The target was ubiquitin-conjugating enzyme E2 C, which helps mark mitotic proteins for degradation. The site was one face of a helix and the neighbouring strand and loop, and the binder was a nanobody.

Target sequence: MASQNRDPAAASVAAARKGAEPSGGAARGPVGKRLQQELMTLMMSGDKGISAFPESDNLFKWVGTIHGAAGTVYEDLRYKLSLEFPSGYPYNAPTVKFLTPCYHPNVDTQGNICLDILKDKWSALYDVRTILLSIQSLLGEPNIDSPLNTHAAELWKNPTDAARRAAPGW

Starting nanobody: QLQLVESGGGLVQAGGSLRLSCTASGSAFIMGWFRQGPGKEREFVASILVKSGSTYYADSVKGRFTISRDNAKNTLYLQMNSLKSEDTAVYYCAALSFDSGGRAYSHWGKGTRVTVSS

Predicted starting complex, target first:
Amino acid sequence: MASQNRDPAAASVAAARKGAEPSGGAARGPVGKRLQQELMTLMMSGDKGISAFPESDNLFKWVGTIHGAAGTVYEDLRYKLSLEFPSGYPYNAPTVKFLTPCYHPNVDTQGNICLDILKDKWSALYDVRTILLSIQSLLGEPNIDSPLNTHAAELWKNPTDAARRAAPGW
Amino acid sequence: QLQLVESGGGLVQAGGSLRLSCTASGSAFIMGWFRQGPGKEREFVASILVKSGSTYYADSVKGRFTISRDNAKNTLYLQMNSLKSEDTAVYYCAALSFDSGGRAYSHWGKGTRVTVSS
């Protein structure tokens, strides 16, 4: 199947495999079917403070939303995240980044997140719901021993400074 | 305001067939069928991506149910064959759409009842 770019039959096959857009053809493959399943599950879900949906008609890139968990300094804050799904999903973790600026020990200035389930502890049994719930939990329970943001980690060690920095308005 | 209207439910004997319809008043990104049996939580049945036609089925219905769409009539179908008593449920049509700002909205029909007698 190497002739997809020149052959009219290959163009038909390429359209069926890739669709008119990348999401069309790939959406029929196993990754796309898994993401269809997850989307339907999320449509039924009543999870507090999390949601995620594809970005327009691109099934392989989603926008997630997390509200800070009750009882944390993030309780009144909302964060948007991007989730990009690789061709090896769910055996490979998606790339997840904050789109909304987030000042937190385990988040850097570009929105990258240090969380073990996104890296060496990823499991093919995890899904978008698990990712969002884990990040929501991370907001209130940072890992201050391995920070991406050392200044934020130091503020968490000093509760007075951490409370001041986490207050809405920064 | 996407409206979804289901029809085609009824009483059918085990092993029989039934076709559900859902007419939509507007466009959607994905459409699907869910069901809720007596005393059970709502569960996924089947979905179809509107543009690509890619389908996905719950394991319990694979090979027996077929989801399809008539684009001209803006109507979603669920062909149910080899029905079992376990398929007894209220069946809901559902859809996801986007507004002009890209915000996603889920939409649900009122449901249509399917009863499979043994």

All structures and effects on binding described here came from computational prediction, not from experiments. Numbering is sequential along each chain rather than by an antibody scheme. Every substitution was in the binder, and each variant was built from and compared with the template, meaning the best design so far.

## Variant 1: I30→M, T55→E

Predicted affinity decreased with I30→M and T55→E. Methionine lay against target Q36, L39 and M40, as isoleucine had, and binder position 55 kept its backbone hydrogen bond to target K33. The contacts did not explain the decline.

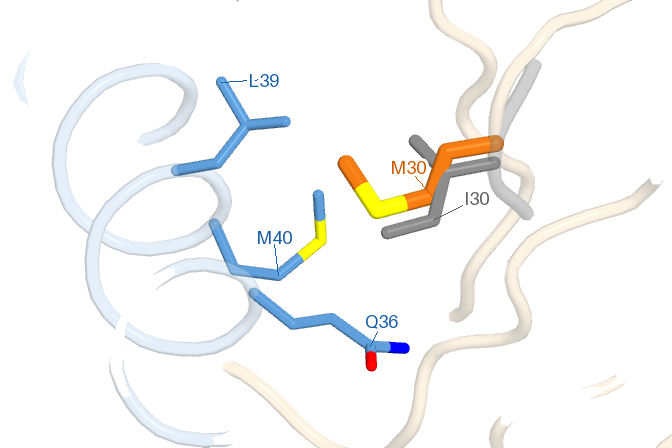
I30→M beside target Q36, L39 and M40, with the old side chain gray, the new one orange and target residues blue. These views use one predicted model apiece and draw its polar contacts as dashes; the description keeps to bonds found in a majority of the models.

## Variant 2: I30→L, F98→Y

Combining I30→L with F98→Y left predicted affinity about the same, so the template stayed. Leucine kept target M40 but lost Q36 and L39. Where phenylalanine had rested against target P54 and S56, tyrosine hydrogen-bonded to both backbones and still touched S56. A loss and a gain may have cancelled.

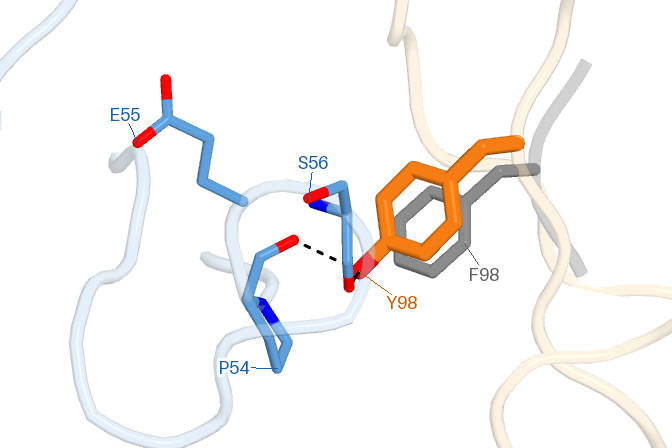
F98→Y with target P54, E55 and S56.

## Variant 3: F29→Y, A104→V

F29→Y with A104→V sharply decreased predicted affinity. In the template, F29 contacted target P54 and D57, and A104 touched target F53. Both replacements added bulk, but the complex could not be modelled reliably, and neither could be blamed individually.

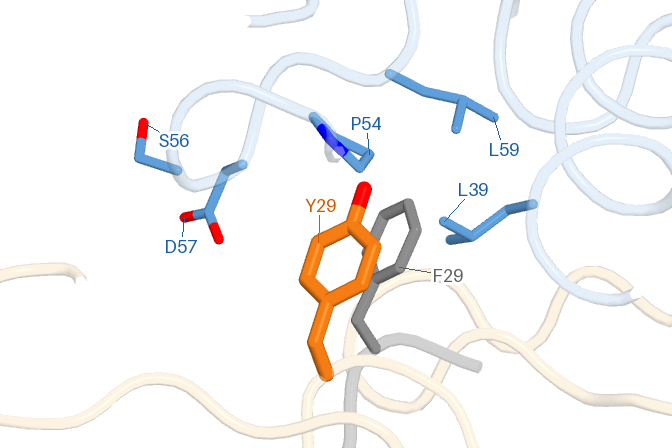
F29→Y among target L39, P54, S56, D57 and L59.

## Variant 4: F29→N

On its own, F29→N caused a large decrease in predicted affinity. No dependable binding geometry emerged. A small polar amide was probably a poor substitute for the broad ring that had covered target P54 and D57.

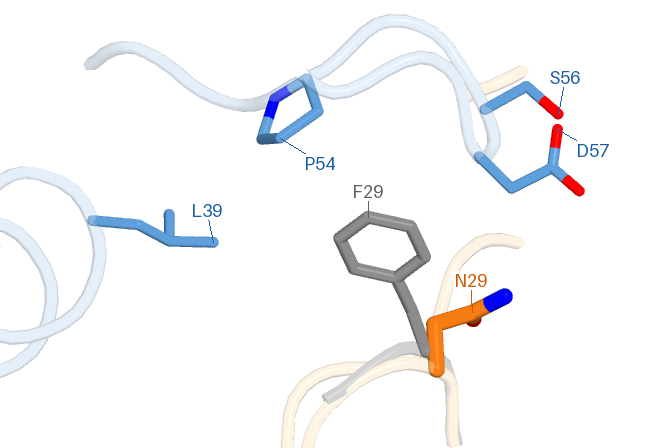
F29→N, overlaid on the template's pose, with target L39, P54, S56 and D57.

## Variant 5: L49→P, S54→M

Predicted affinity fell steeply after L49→P and S54→M. Binder L49 had leaned on target Q36, while binder S54 hydrogen-bonded to Q36 and the backbone of target A27. Proline can distort a strand and methionine lacks serine's hydroxyl, so either might have hurt, but the variant's placement was too uncertain to tell.

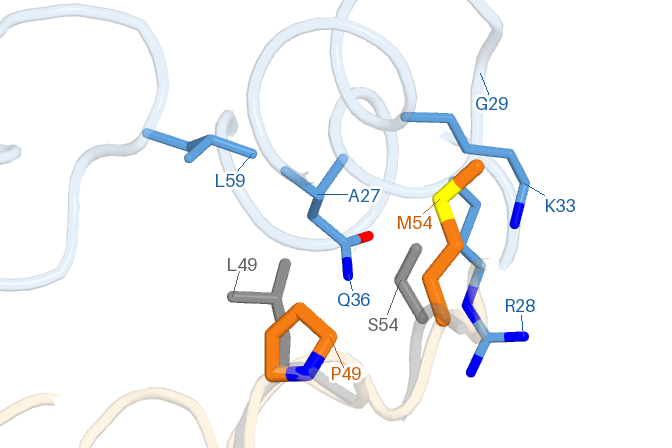
L49→P and S54→M, overlaid on the template's pose, near target A27, R28, K33 and Q36.

## Variant 6: Y56→T

Y56→T increased predicted affinity and was carried forward. Tyrosine had contacted target Q36 and Q37, hydrogen-bonding to the latter. Threonine instead sat against target K33 and Q36, and binder F44 gained contact with Q37. The shorter, branched side chain may have let the helix settle more comfortably against the nanobody.

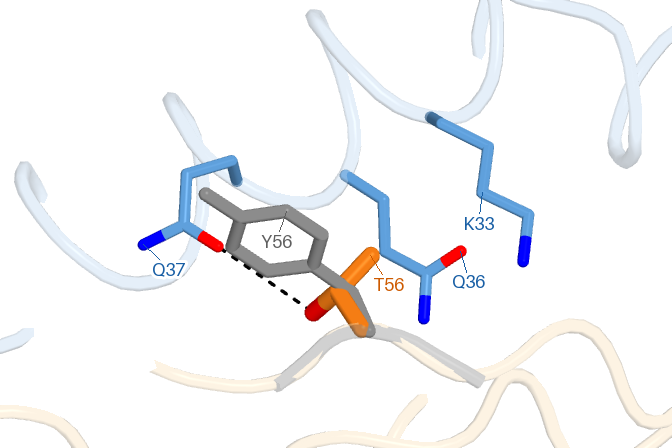
Y56→T with target K33, Q36 and Q37, the old binder overlaid on the new pose.

## Variant 7: S54→L

With S54→L, predicted affinity decreased. Leucine preserved the contact with target R28 and the backbone hydrogen bond to target Q36, but could not make serine's side-chain bond to Q36. The binder also shifted, losing its S52 contact with target G24 and its T55 backbone bond to target K33. A small hydroxyl side chain seemed to help position this stretch.

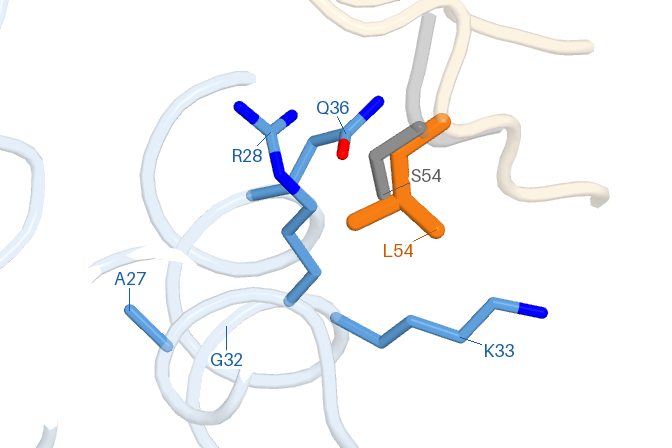
S54→L beside target A27, R28, K33 and Q36.

## Variant 8: S47→G, K51→I

A large decrease in predicted affinity followed S47→G and K51→I. Binder S47 had hydrogen-bonded to target Q36 and touched M40, and binder K51 had formed a salt bridge with target D57. Neither replacement could supply those polar interactions, a plausible cause, although there was no trustworthy model to check it against.

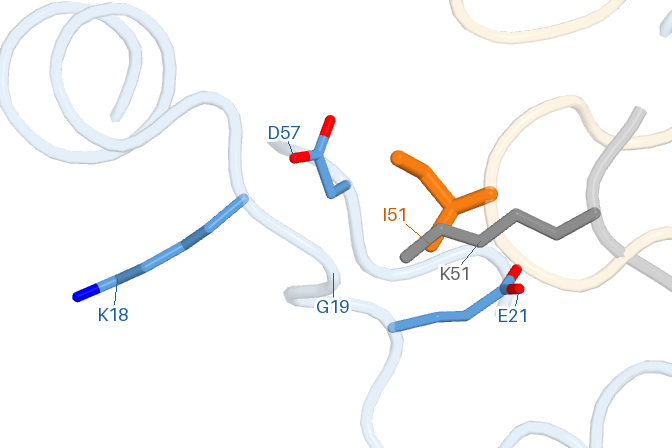
K51→I with target K18, G19, E21 and D57.

## Variant 9: F98→Y, A104→P

Together, F98→Y and A104→P increased predicted affinity, and both entered the template. Tyrosine again hydrogen-bonded to the backbones of target P54 and S56, a good use for a hydroxyl at the end of a rigid ring. Proline kept alanine's contact with target F53 and may have stiffened the binder's CDR3 loop. Neither was tried alone, so the credit could not be divided.

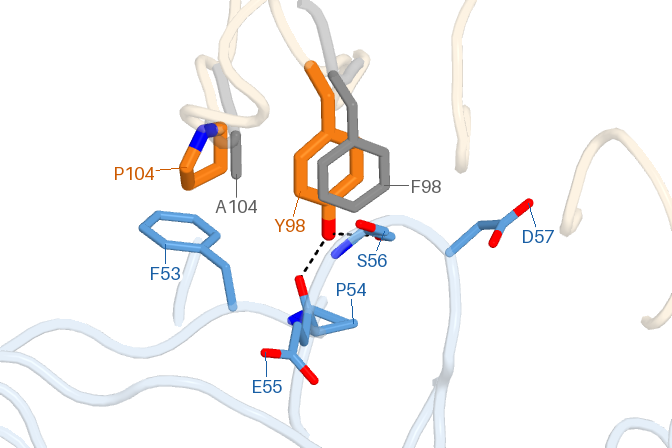
F98→Y and A104→P along target F53 to D57.

## Variant 10: F29→N

On the updated template, F29→N again greatly decreased predicted affinity. Asparagine hydrogen-bonded to target D57 but gave up the ring's packing against L39, P54 and D57. Neighbouring binder I30 also lost target Q36, L39 and M40. This suggested that F29 both filled a hydrophobic patch and held its neighbour against the helix.

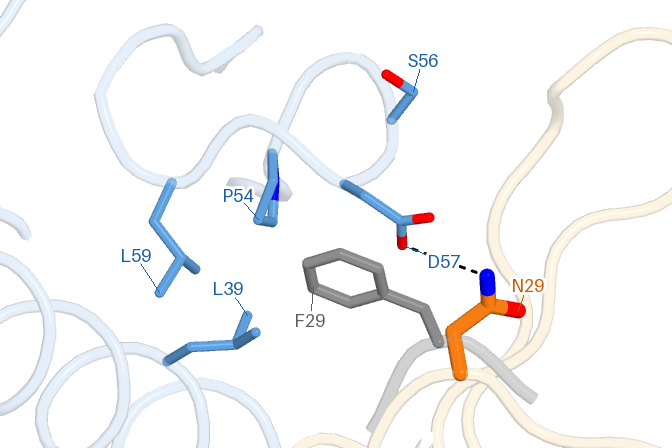
F29→N among target L39, P54, S56, D57 and L59.

## Variant 11: T56→S, A94→I

Predicted affinity dropped substantially with T56→S and A94→I. Serine retained target Q36 but lost the K33 contact and the Q37 hydrogen bond that threonine made in this template. Isoleucine reached target M43, which alanine had only grazed, and binder S47 gained a backbone bond to Q36. The losses at 56, or crowding by isoleucine, may have outweighed those additions.

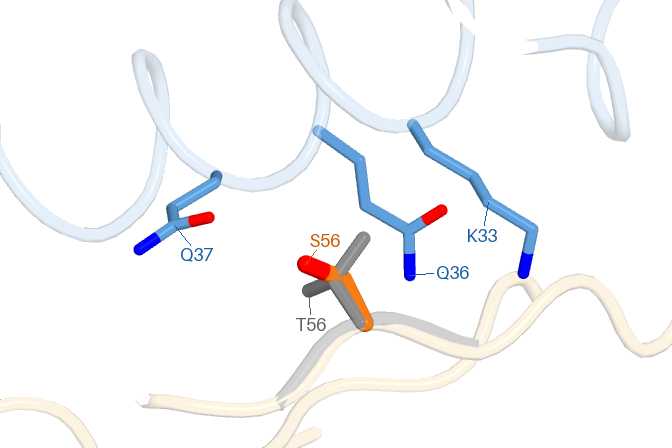
T56→S with target K33, Q36 and Q37, the old binder superimposed on the new pose.

## Variant 12: L96→Y

L96→Y decreased predicted affinity by a wide margin. Leucine had bridged target L39, M43 and F53, whereas tyrosine reached only the last two, and binder Y98 stopped packing against target S56. The long, flat ring apparently fitted this hydrophobic junction of helix and strand less well than branched leucine.

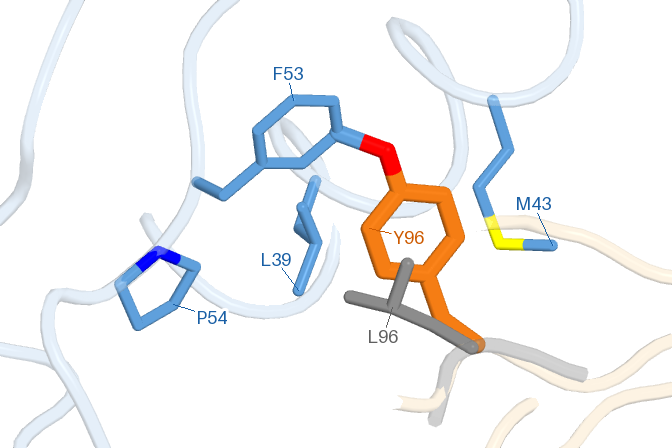
L96→Y beside target L39, M43, F53 and P54.

## Variant 13: F29→R, S52→F

The pair F29→R and S52→F brought a steep decrease in predicted affinity. Binder F29 had covered target L39, P54 and D57, while binder S52 made a backbone bond to target R28. The variant had no reliable placement. Losing the ring at 29 was the likelier cause, given the asparagine results.

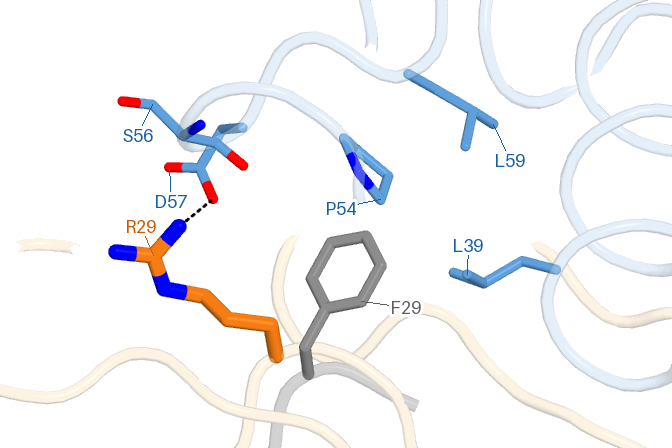
F29→R with target L39, P54, S56, D57 and L59.

## Variant 14: Y98→I

Predicted affinity decreased greatly with Y98→I. Isoleucine contacted target F53 and gave up tyrosine's hydrogen bonds to the P54 and S56 backbones. Binder F29 gained target F53 and binder S106 gained target M43, while binder S54 lost target R28. The new packing apparently could not replace an aromatic ring reaching the target loop.

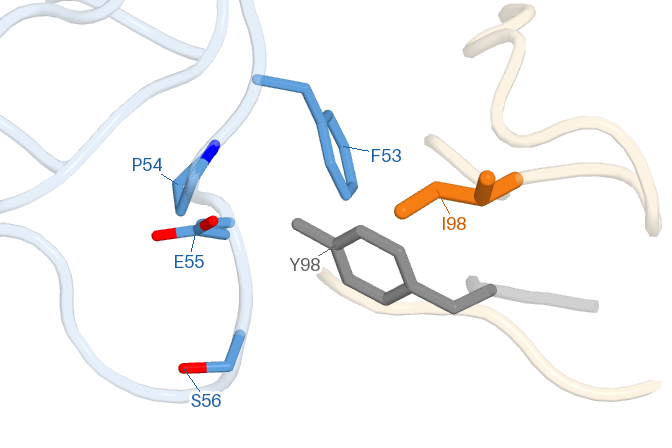
Y98→I along target F53 to S56.

## Variant 15: S47→Q, A95→Y

S47→Q plus A95→Y produced a large decrease in predicted affinity. Serine had fitted against target Q36 and M40, and alanine had scarcely reached target M43. Either larger side chain could have caused crowding, but the model was too uncertain to show it.

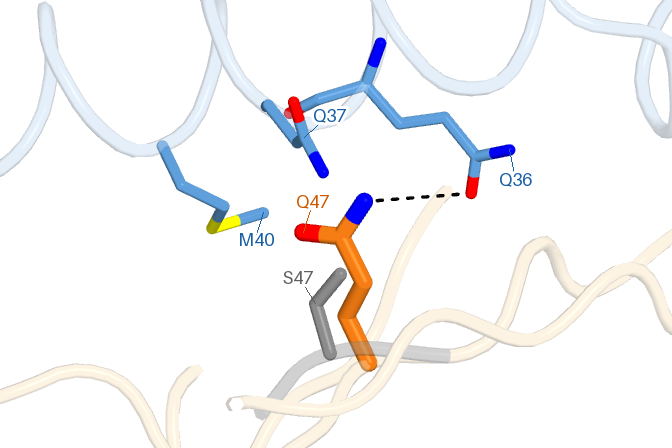
S47→Q near target Q36, Q37 and M40.

## Variant 16: S52→W, S106→V

Predicted affinity increased with S52→W and S106→V, and both were kept. Tryptophan retained the backbone bond to target R28 and spread over G24 and A27, small residues that leave room for a broad ring. Valine contacted target M43 and F53, where serine had only brushed M43. Binder I30 gained target M43, and binder Y98 gained target E55. The added packing seemingly outweighed losing the binder's K51 salt bridge to target D57 and its Y98 bond to target S56, though neither substitution was isolated.

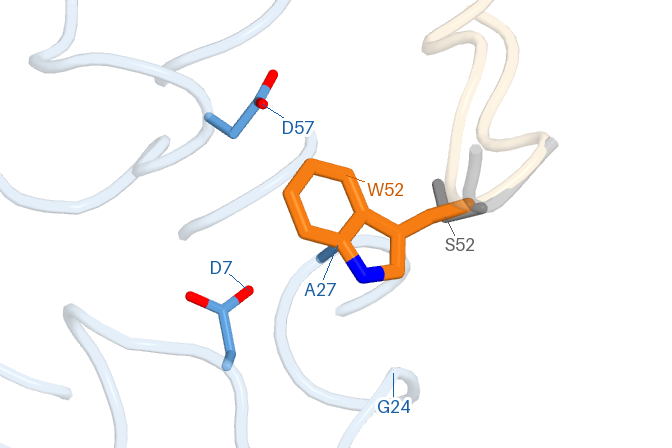
S52→W with target D7, G24, A27 and D57.

## The best design and what the predictions favored

Variant 16 was the best overall, carrying S52→W, Y56→T, F98→Y, A104→P and S106→V. Its predicted affinity was far above that of the starting nanobody, and its interface was modelled with confidence.

Final sequence: QLQLVESGGGLVQAGGSLRLSCTASGSAFIMGWFRQGPGKEREFVASILVKWGSTTYADSVKGRFTISRDNAKNTLYLQMNSLKSEDTAVYYCAALSYDSGGRPYVHWGKGTRVTVSS

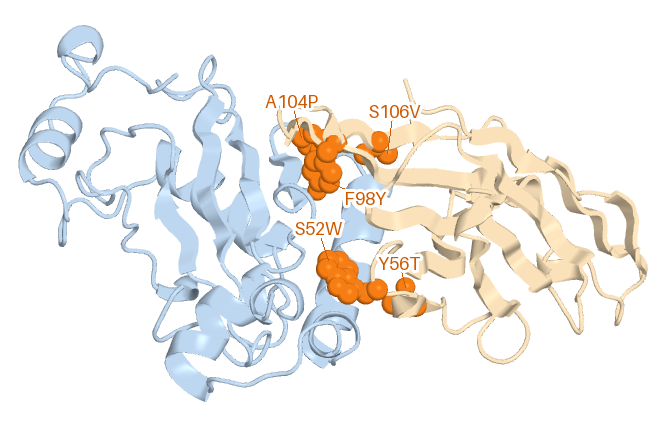
The final complex, with the target pale blue, the binder pale orange and side chains that differ from the start as orange spheres.

The predictions favored hydrophobic cover for target L39, M40, M43, M44 and F53. Phenylalanine at binder position 29 and leucine at 96 had the clearest support, with I30, F34, F44 and W108 alongside. Against the polar target residues K33, Q36 and Q37, small hydroxyl side chains fared best: serine at 54, threonine at 56 and probably serine at 47. The target loop around P54 suited an aromatic residue at 98, with tyrosine adding hydrogen bonding. Y98 with P104, and W52 with V106, were favored as pairs.

The predictions argued against a small polar residue at binder position 29, a bulky aromatic at 96, an aliphatic residue at 98 and a larger nonpolar one at 54. Every variant that replaced F29 fared far worse, making it the first residue to preserve.